Researcher: The target is a TetR family transcriptional regulator from Hyphomicrobiales: MGRHSLRERFIESGVMTLHQRGFFGVGVREICAEANAPQGSFINHFGSKEAFAVAVLDRYFERTEAIIAATLGDDTRTAMDRLTAYFDVITDALAGAGWRHGCMISNMSLEAAEHSDLIRGRLEQIFASLTQHFSAGIRAAQAAGSVRADLDPDELADVLLSSWHGAMLRMKVERSSKAIDRFKRVMLSTLLIPPASEPAPNPGHA

The starting design is a 70-residue minibinder: SLIEEVKEIIEEMKENGPSPERIKKLARLGRKFLKAYEAGESPEYYTPEAFILAEKILIMFQNLGISPYD

The predicted pose of the binder on its target:
Amino acid sequence: MGRHSLRERFIESGVMTLHQRGFFGVGVREICAEANAPQGSFINHFGSKEAFAVAVLDRYFERTEAIIAATLGDDTRTAMDRLTAYFDVITDALAGAGWRHGCMISNMSLEAAEHSDLIRGRLEQIFASLTQHFSAGIRAAQAAGSVRADLDPDELADVLLSSWHGAMLRMKVERSSKAIDRFKRVMLSTLLIPPASEPAPNPGHA
Amino acid sequence: SLIEEVKEIIEEMKENGPSPERIKKLARLGRKFLKAYEAGESPEYYTPEAFILAEKILIMFQNLGISPYD
Repeated sequence: MGRHSLRERFIESGVMTLHQRGFFGVGVREICAEANAPQGSFINHFGSKEAFAVAVLDRYFERTEAIIAATLGDDTRTAMDRLTAYFDVITDALAGAGWRHGCMISNMSLEAAEHSDLIRGRLEQIFASLTQHFSAGIRAAQAAGSVRADLDPDELADVLLSSWHGAMLRMKVERSSKAIDRFKRVMLSTLLIPPASEPAPNPGHA
Repeated sequence: SLIEEVKEIIEEMKENGPSPERIKKLARLGRKFLKAYEAGESPEYYTPEAFILAEKILIMFQNLGISPYD
């Protein structure tokens, strides 16, 4: 049985409230009320609202890593299908939720990076980790011949993820799937695909 | 089954959008599912499909402002 410590209740509250209302849109009092917790205990557990936001980002990213493991880590899929599965799982949930709020990582980047070196530093680490996961997935797809092999996989991962986060930013403004549909069509079905004039890099394995 | 009921409300919400009634139904069924999932109530909760479903529920809850454990 999982213990729901007071610290854990704060973090669970923050994952919801910071995602919904942003770092500046919710105060410590509101965080404590949502967690059913005394205000004095917040400072004891986190020391600052910025340190709390970092803990919340870590929890949000743990869920992202769980999705990565279930999709990019699914060896029963082709390498290209692993990449598309990640985006499809998240798109399904966003559709069911009405195309709102998007990604806490990108939202916090826009809101807090100019105002907190602590939050900015953790976001930088999270982006590097995302790039590493997707670069590994892209390398596997390049070796299988389903992704173009003439471009650096780290750079492809960065562009793919930046485009994805931008699509979710547009999605939350437009309240529709259009930006996500365009991302999937242009990035996944076109720009990642090997150029017609270039052979696949892994001809020795079918 | 509870898994099938959750899948059905998610699909209905994907096709028709969230509404106050669909959000209430998702909250009730999703919390029940997450509780059963965390408890490991039966073999069906130890599958990759149940894992992905739990993550979808958590993403939807987060975007809809639903607490997963109330």

How does it sit?

Modeller: The binder's third helix lies against target Ala66, Ile67, Ala70, Val89, Ala93 and Ala97, a largely nonpolar surface. Binder Lys14 and Lys56 form salt bridges with target Asp92, while binder Gln62 reaches target His19 and Gln20. All structures and outcomes here are predictions, so experiments might show otherwise.

Researcher: Binder Leu64, in helix 3, touches target Ala97. What does Leu64→Glu do?

Modeller: The modelled interface deteriorates sharply, and the binder can no longer be placed reliably. A carboxylate is probably costly against this small nonpolar residue. Leucine stays.

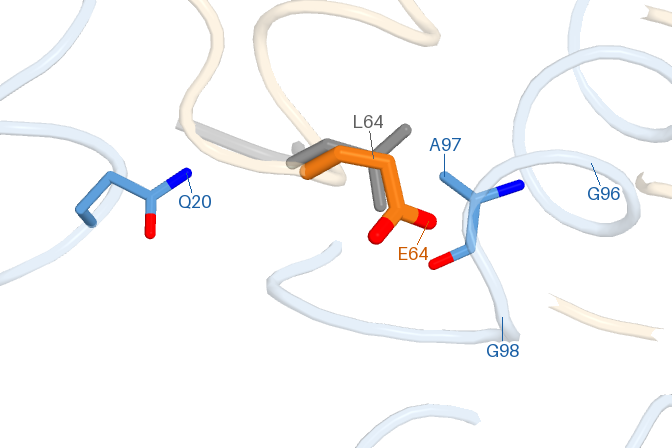
Leu64→Glu overlaid on the earlier pose, with the old side chain gray, the new one orange, and target residues including Gly96 and Ala97 blue. Throughout, dashed lines are the polar contacts of just the one model drawn; the text follows the consensus of the predictions, so the two can differ.

Researcher: What about Glu55→Gln in the same helix, where the glutamate rests against target Ile67?

Modeller: The modelled interface improves, making this the best design so far. Glutamine touches target Ala66 as well as Ile67. A neutral amide likely costs less to withdraw from water beside these nonpolar side chains.

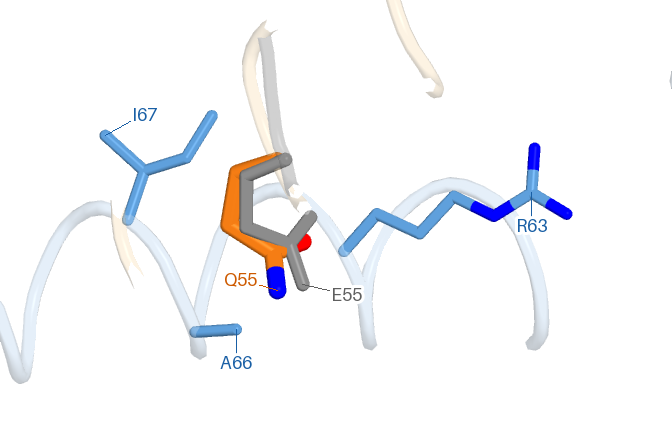
Glu55→Gln with target Arg63, Ala66 and Ile67.

Researcher: Binder Tyr69, in a loop, meets target Glu12. How does Tyr69→Phe fare?

Modeller: The modelled interface is essentially unchanged, so tyrosine remains. Phenylalanine contacts target His4 and Glu12, and the missing hydroxyl appears to matter little.

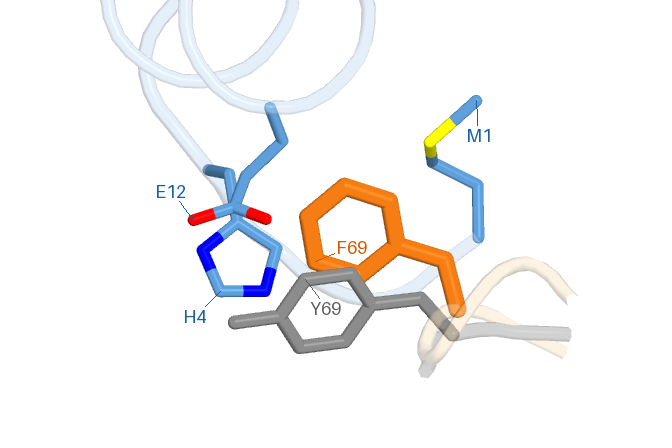
Tyr69→Phe with target His4 and Glu12.

Researcher: Binder Pro48, in helix 3, has no lasting contact with the target. What happens with Pro48→Lys?

Modeller: This mutation improves the modelled interface and is carried forward. The lysine forms a salt bridge with target Asp74, the likely source of the gain. Meanwhile, binder Tyr69 picks up target His4, and binder Gln55 loses target Ala66.

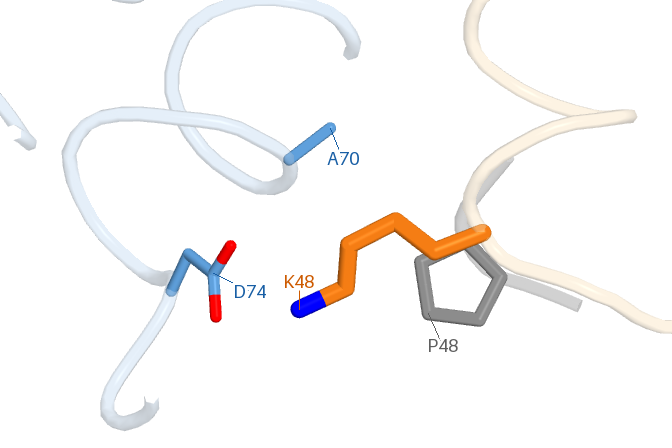
Pro48→Lys with target Ala70 and Asp74.

Researcher: Binder Gln62, in helix 3, touches target Val15 and Tyr60 and hydrogen-bonds to His19, while its backbone bonds to target Gln20. And Gln62→Gly?

Modeller: The modelled interface holds level, and glutamine stays. Glycine keeps only the backbone bond. Binder Leu58 settles against target Arg63, and binder Asn63 trades contact with target Ala97 for a hydrogen bond to the backbone of target Gly102. These shifts may offset the lost side chain.

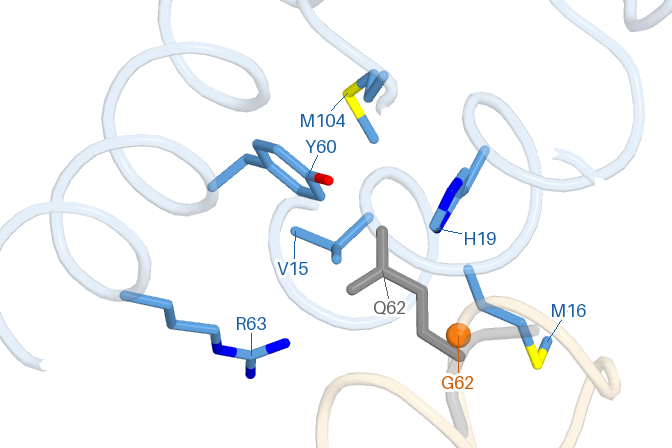
Gln62→Gly with target Val15, His19 and Tyr60.

Researcher: In the best design so far, Leu58 of helix 3 only grazes target Arg63. What comes of Leu58→Ala?

Modeller: The modelled interface deteriorates, so leucine is retained. Alanine does contact target Arg63, so the contacts don't explain the loss.

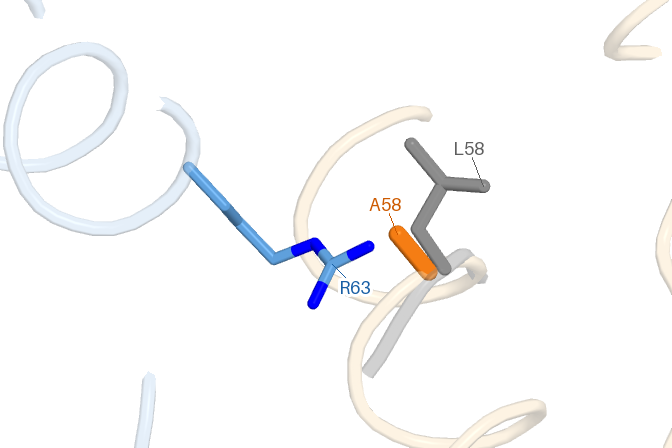
Leu58→Ala with target Arg63.

Researcher: Back at binder Gln62, against target Val15, His19 and Tyr60, what does Gln62→Asp give?

Modeller: There is no real change in the modelled interface, and it isn't adopted. Aspartate still touches target His19, keeps the backbone bond to Gln20 and adds a salt bridge with target Arg63. That may balance losing glutamine's other contacts and the one between binder Tyr69 and target His4.

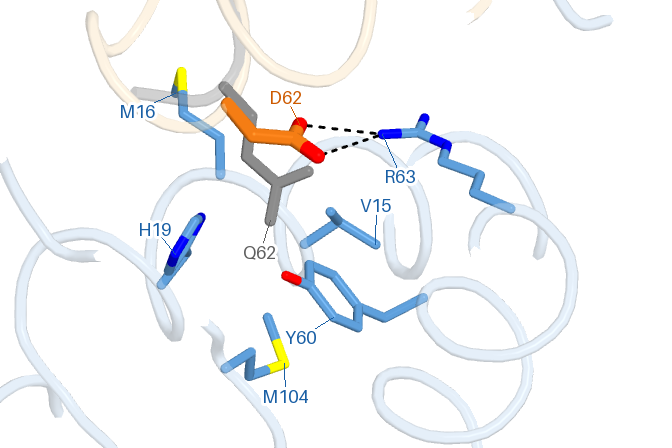
Gln62→Asp with target His19, Tyr60 and Arg63.

Researcher: Binder Lys14, in helix 1, pairs with target Asp92 and touches Ala95. How about Lys14→Trp?

Modeller: The modelled interface deteriorates severely, and lysine stays. Tryptophan retains only target Ala95. Its bulky, neutral ring cannot replace the salt bridge, which probably accounts for much of the loss.

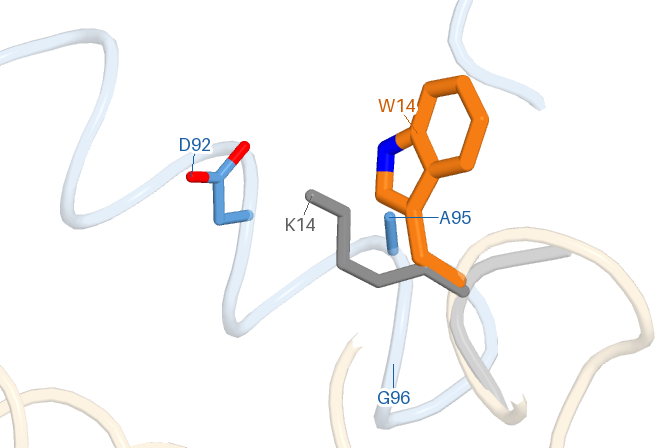
Lys14→Trp with target Asp92 and Ala95.

Researcher: And Leu64→Tyr, replacing the leucine that lies on target Ala97?

Modeller: Here the modelled interface deteriorates, so the mutation is dropped. Tyrosine touches target Gly96 and Ala97 and hydrogen-bonds to their backbones. Despite some gains elsewhere, binder Met13 and Pro18 lose their hold on target Gly96 through Gly98, and binder Glu11 nears the like-charged target Asp92. The larger ring seems to displace its neighbours.

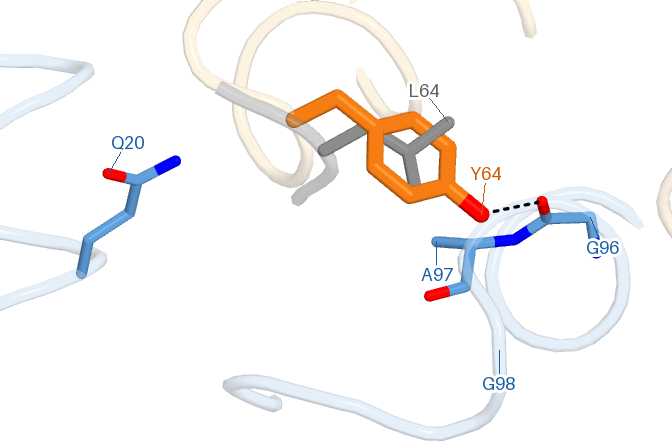
Leu64→Tyr with target Gly96, Ala97 and Gly98.

Researcher: Binder Glu38, in helix 2, contacts target Met1. What does the Glu38→Asp trial show?

Modeller: The modelled interface stays much the same, and glutamate remains. The shorter aspartate just brushes target Met1, suggesting that this contact contributes little.

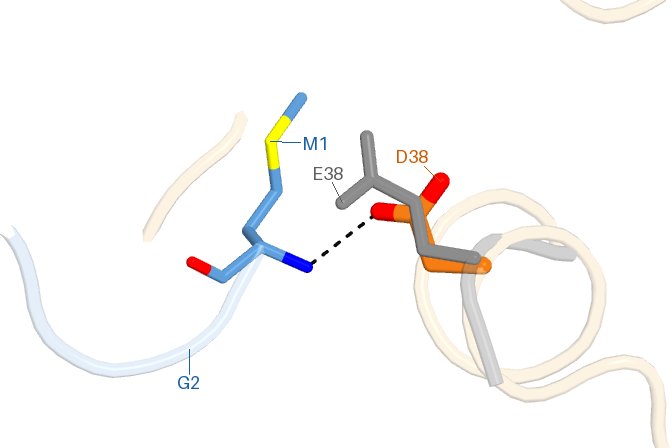
Glu38→Asp with target Met1 and Gly2.

Researcher: Binder Leu34, also in helix 2, touches target Met1 too. What follows from Leu34→Tyr?

Modeller: It makes little difference to the modelled interface and isn't kept. The new tyrosine finds no stable partner on the target. Binder Glu38 and Tyr69 engage target Arg3, binder Leu58 meets target Arg63, and Tyr69 leaves target His4, apparently without net benefit.

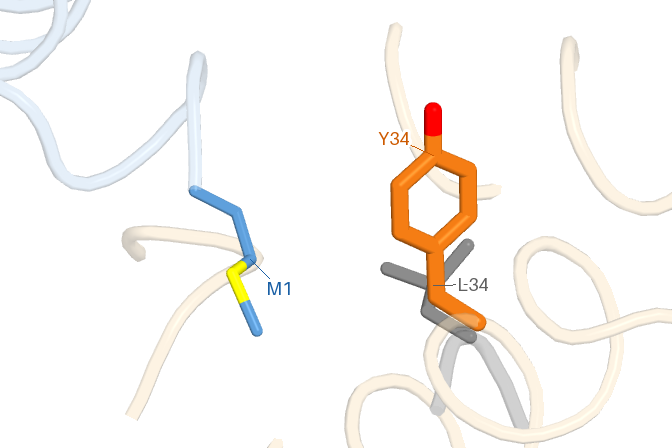
Leu34→Tyr with target Met1.

Researcher: Binder Tyr69 now lies against target Met1, His4 and Glu12. What about Tyr69→Glu?

Modeller: The modelled interface is comparable, so tyrosine stays. Glutamate keeps target Met1 and His4, hydrogen-bonding to the latter, but loses Glu12. This loop position doesn't seem to need a ring.

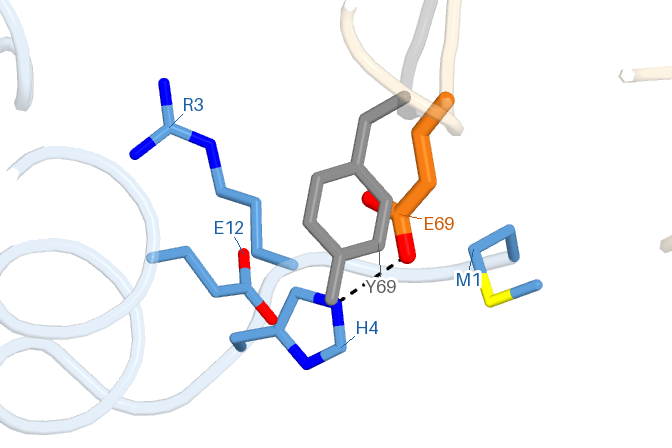
Tyr69→Glu with target Met1, His4 and Glu12.

Researcher: Binder Phe51, in helix 3, covers target Ala66 and Ala70. How does Phe51→Leu turn out?

Modeller: The modelled interface improves, and leucine joins the best design so far. It touches only target Ala66, but binder Gln55 regains that same alanine and binder Glu38 forms a salt bridge with target Arg3. A smaller hydrophobic side chain may let the binder seat more comfortably.

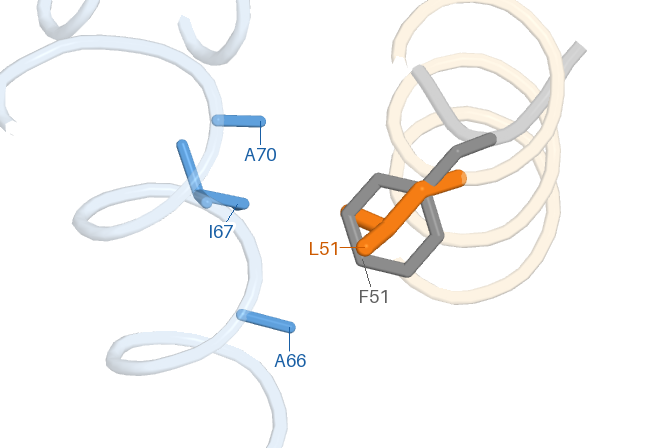
Phe51→Leu with target Ala66, Ile67 and Ala70.

Researcher: With that leucine in place, binder Gln62 still meets target Val15, His19, Gln20 and Tyr60. What does Gln62→Asp do here?

Modeller: It leaves the modelled interface about where it was, and glutamine is kept. Aspartate again pairs with target Arg63 and retains His19 and Gln20. Binder Asn63 swaps a hydrogen bond to target His19 for one to the backbone of target Gly102, while binder Glu38 loses target Arg3. Gains and losses plausibly cancel.

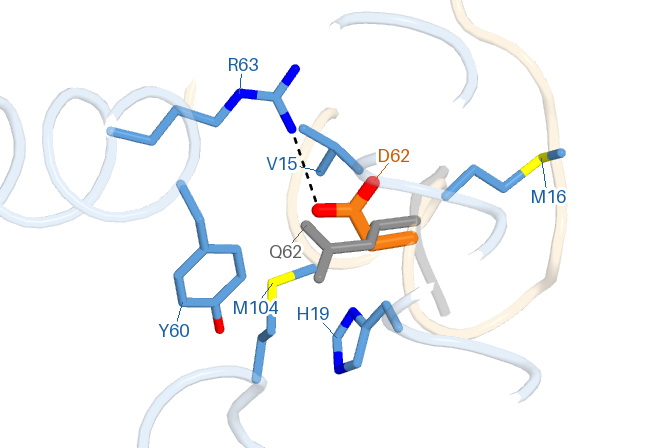
Gln62→Asp with target Val15, His19 and Arg63.

Researcher: Binder Lys56, in helix 3, runs along target Val89 and Ala93 and pairs with Asp92. What is the effect of Lys56→His?

Modeller: With histidine, the modelled interface deteriorates, so lysine stays. Contacts with target Asp92 and Ala93 survive, but the salt bridge and the Val89 contact go. Binder Lys14 also loses target Ala95, and binder Glu38 loses target Arg3. Histidine, shorter and mostly neutral, probably lacks the necessary reach and charge.

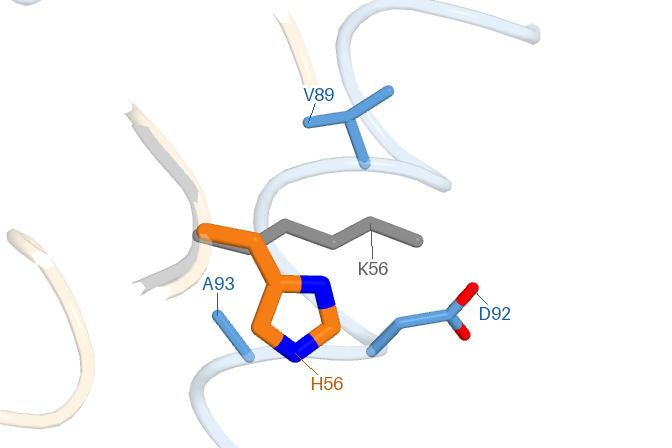
Lys56→His with target Val89, Asp92 and Ala93.

Researcher: Which design is best overall?

Modeller: The one carrying Pro48→Lys/Phe51→Leu/Glu55→Gln, whose modelled interface improves greatly on the start and is predicted with confidence: SLIEEVKEIIEEMKENGPSPERIKKLARLGRKFLKAYEAGESPEYYTKEALILAQKILIMFQNLGISPYD

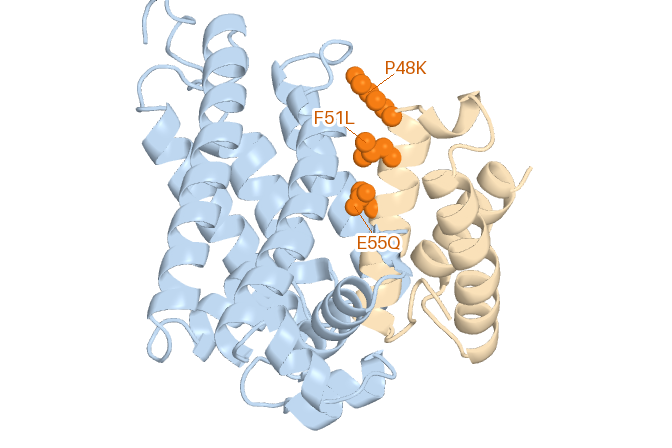
The final complex, with the target pale blue, the binder pale orange and the side chains of Pro48→Lys/Phe51→Leu/Glu55→Gln as orange spheres.

Researcher: What does this target want from a binder?

Modeller: The predictions favor a helix laying uncharged side chains across the target's alanine-rich surface, with lysines reaching the nearby aspartates: binder Lys14 and Lys56 for target Asp92, and binder Lys48 for target Asp74. On the binder, they prefer leucine to phenylalanine at 51, glutamine to glutamate at 55, and keeping leucine at 58 and 64. Binder Ile52, Ile59 and Met60 also supply nonpolar contact, though no trial tests them. Binder positions 34, 38, 62 and 69 tolerate the substitutions tried without benefiting. The predictions argue against replacing either lysine beside target Asp92, trimming binder Leu58 to alanine, or putting an acid or a bulky ring in place of binder Leu64.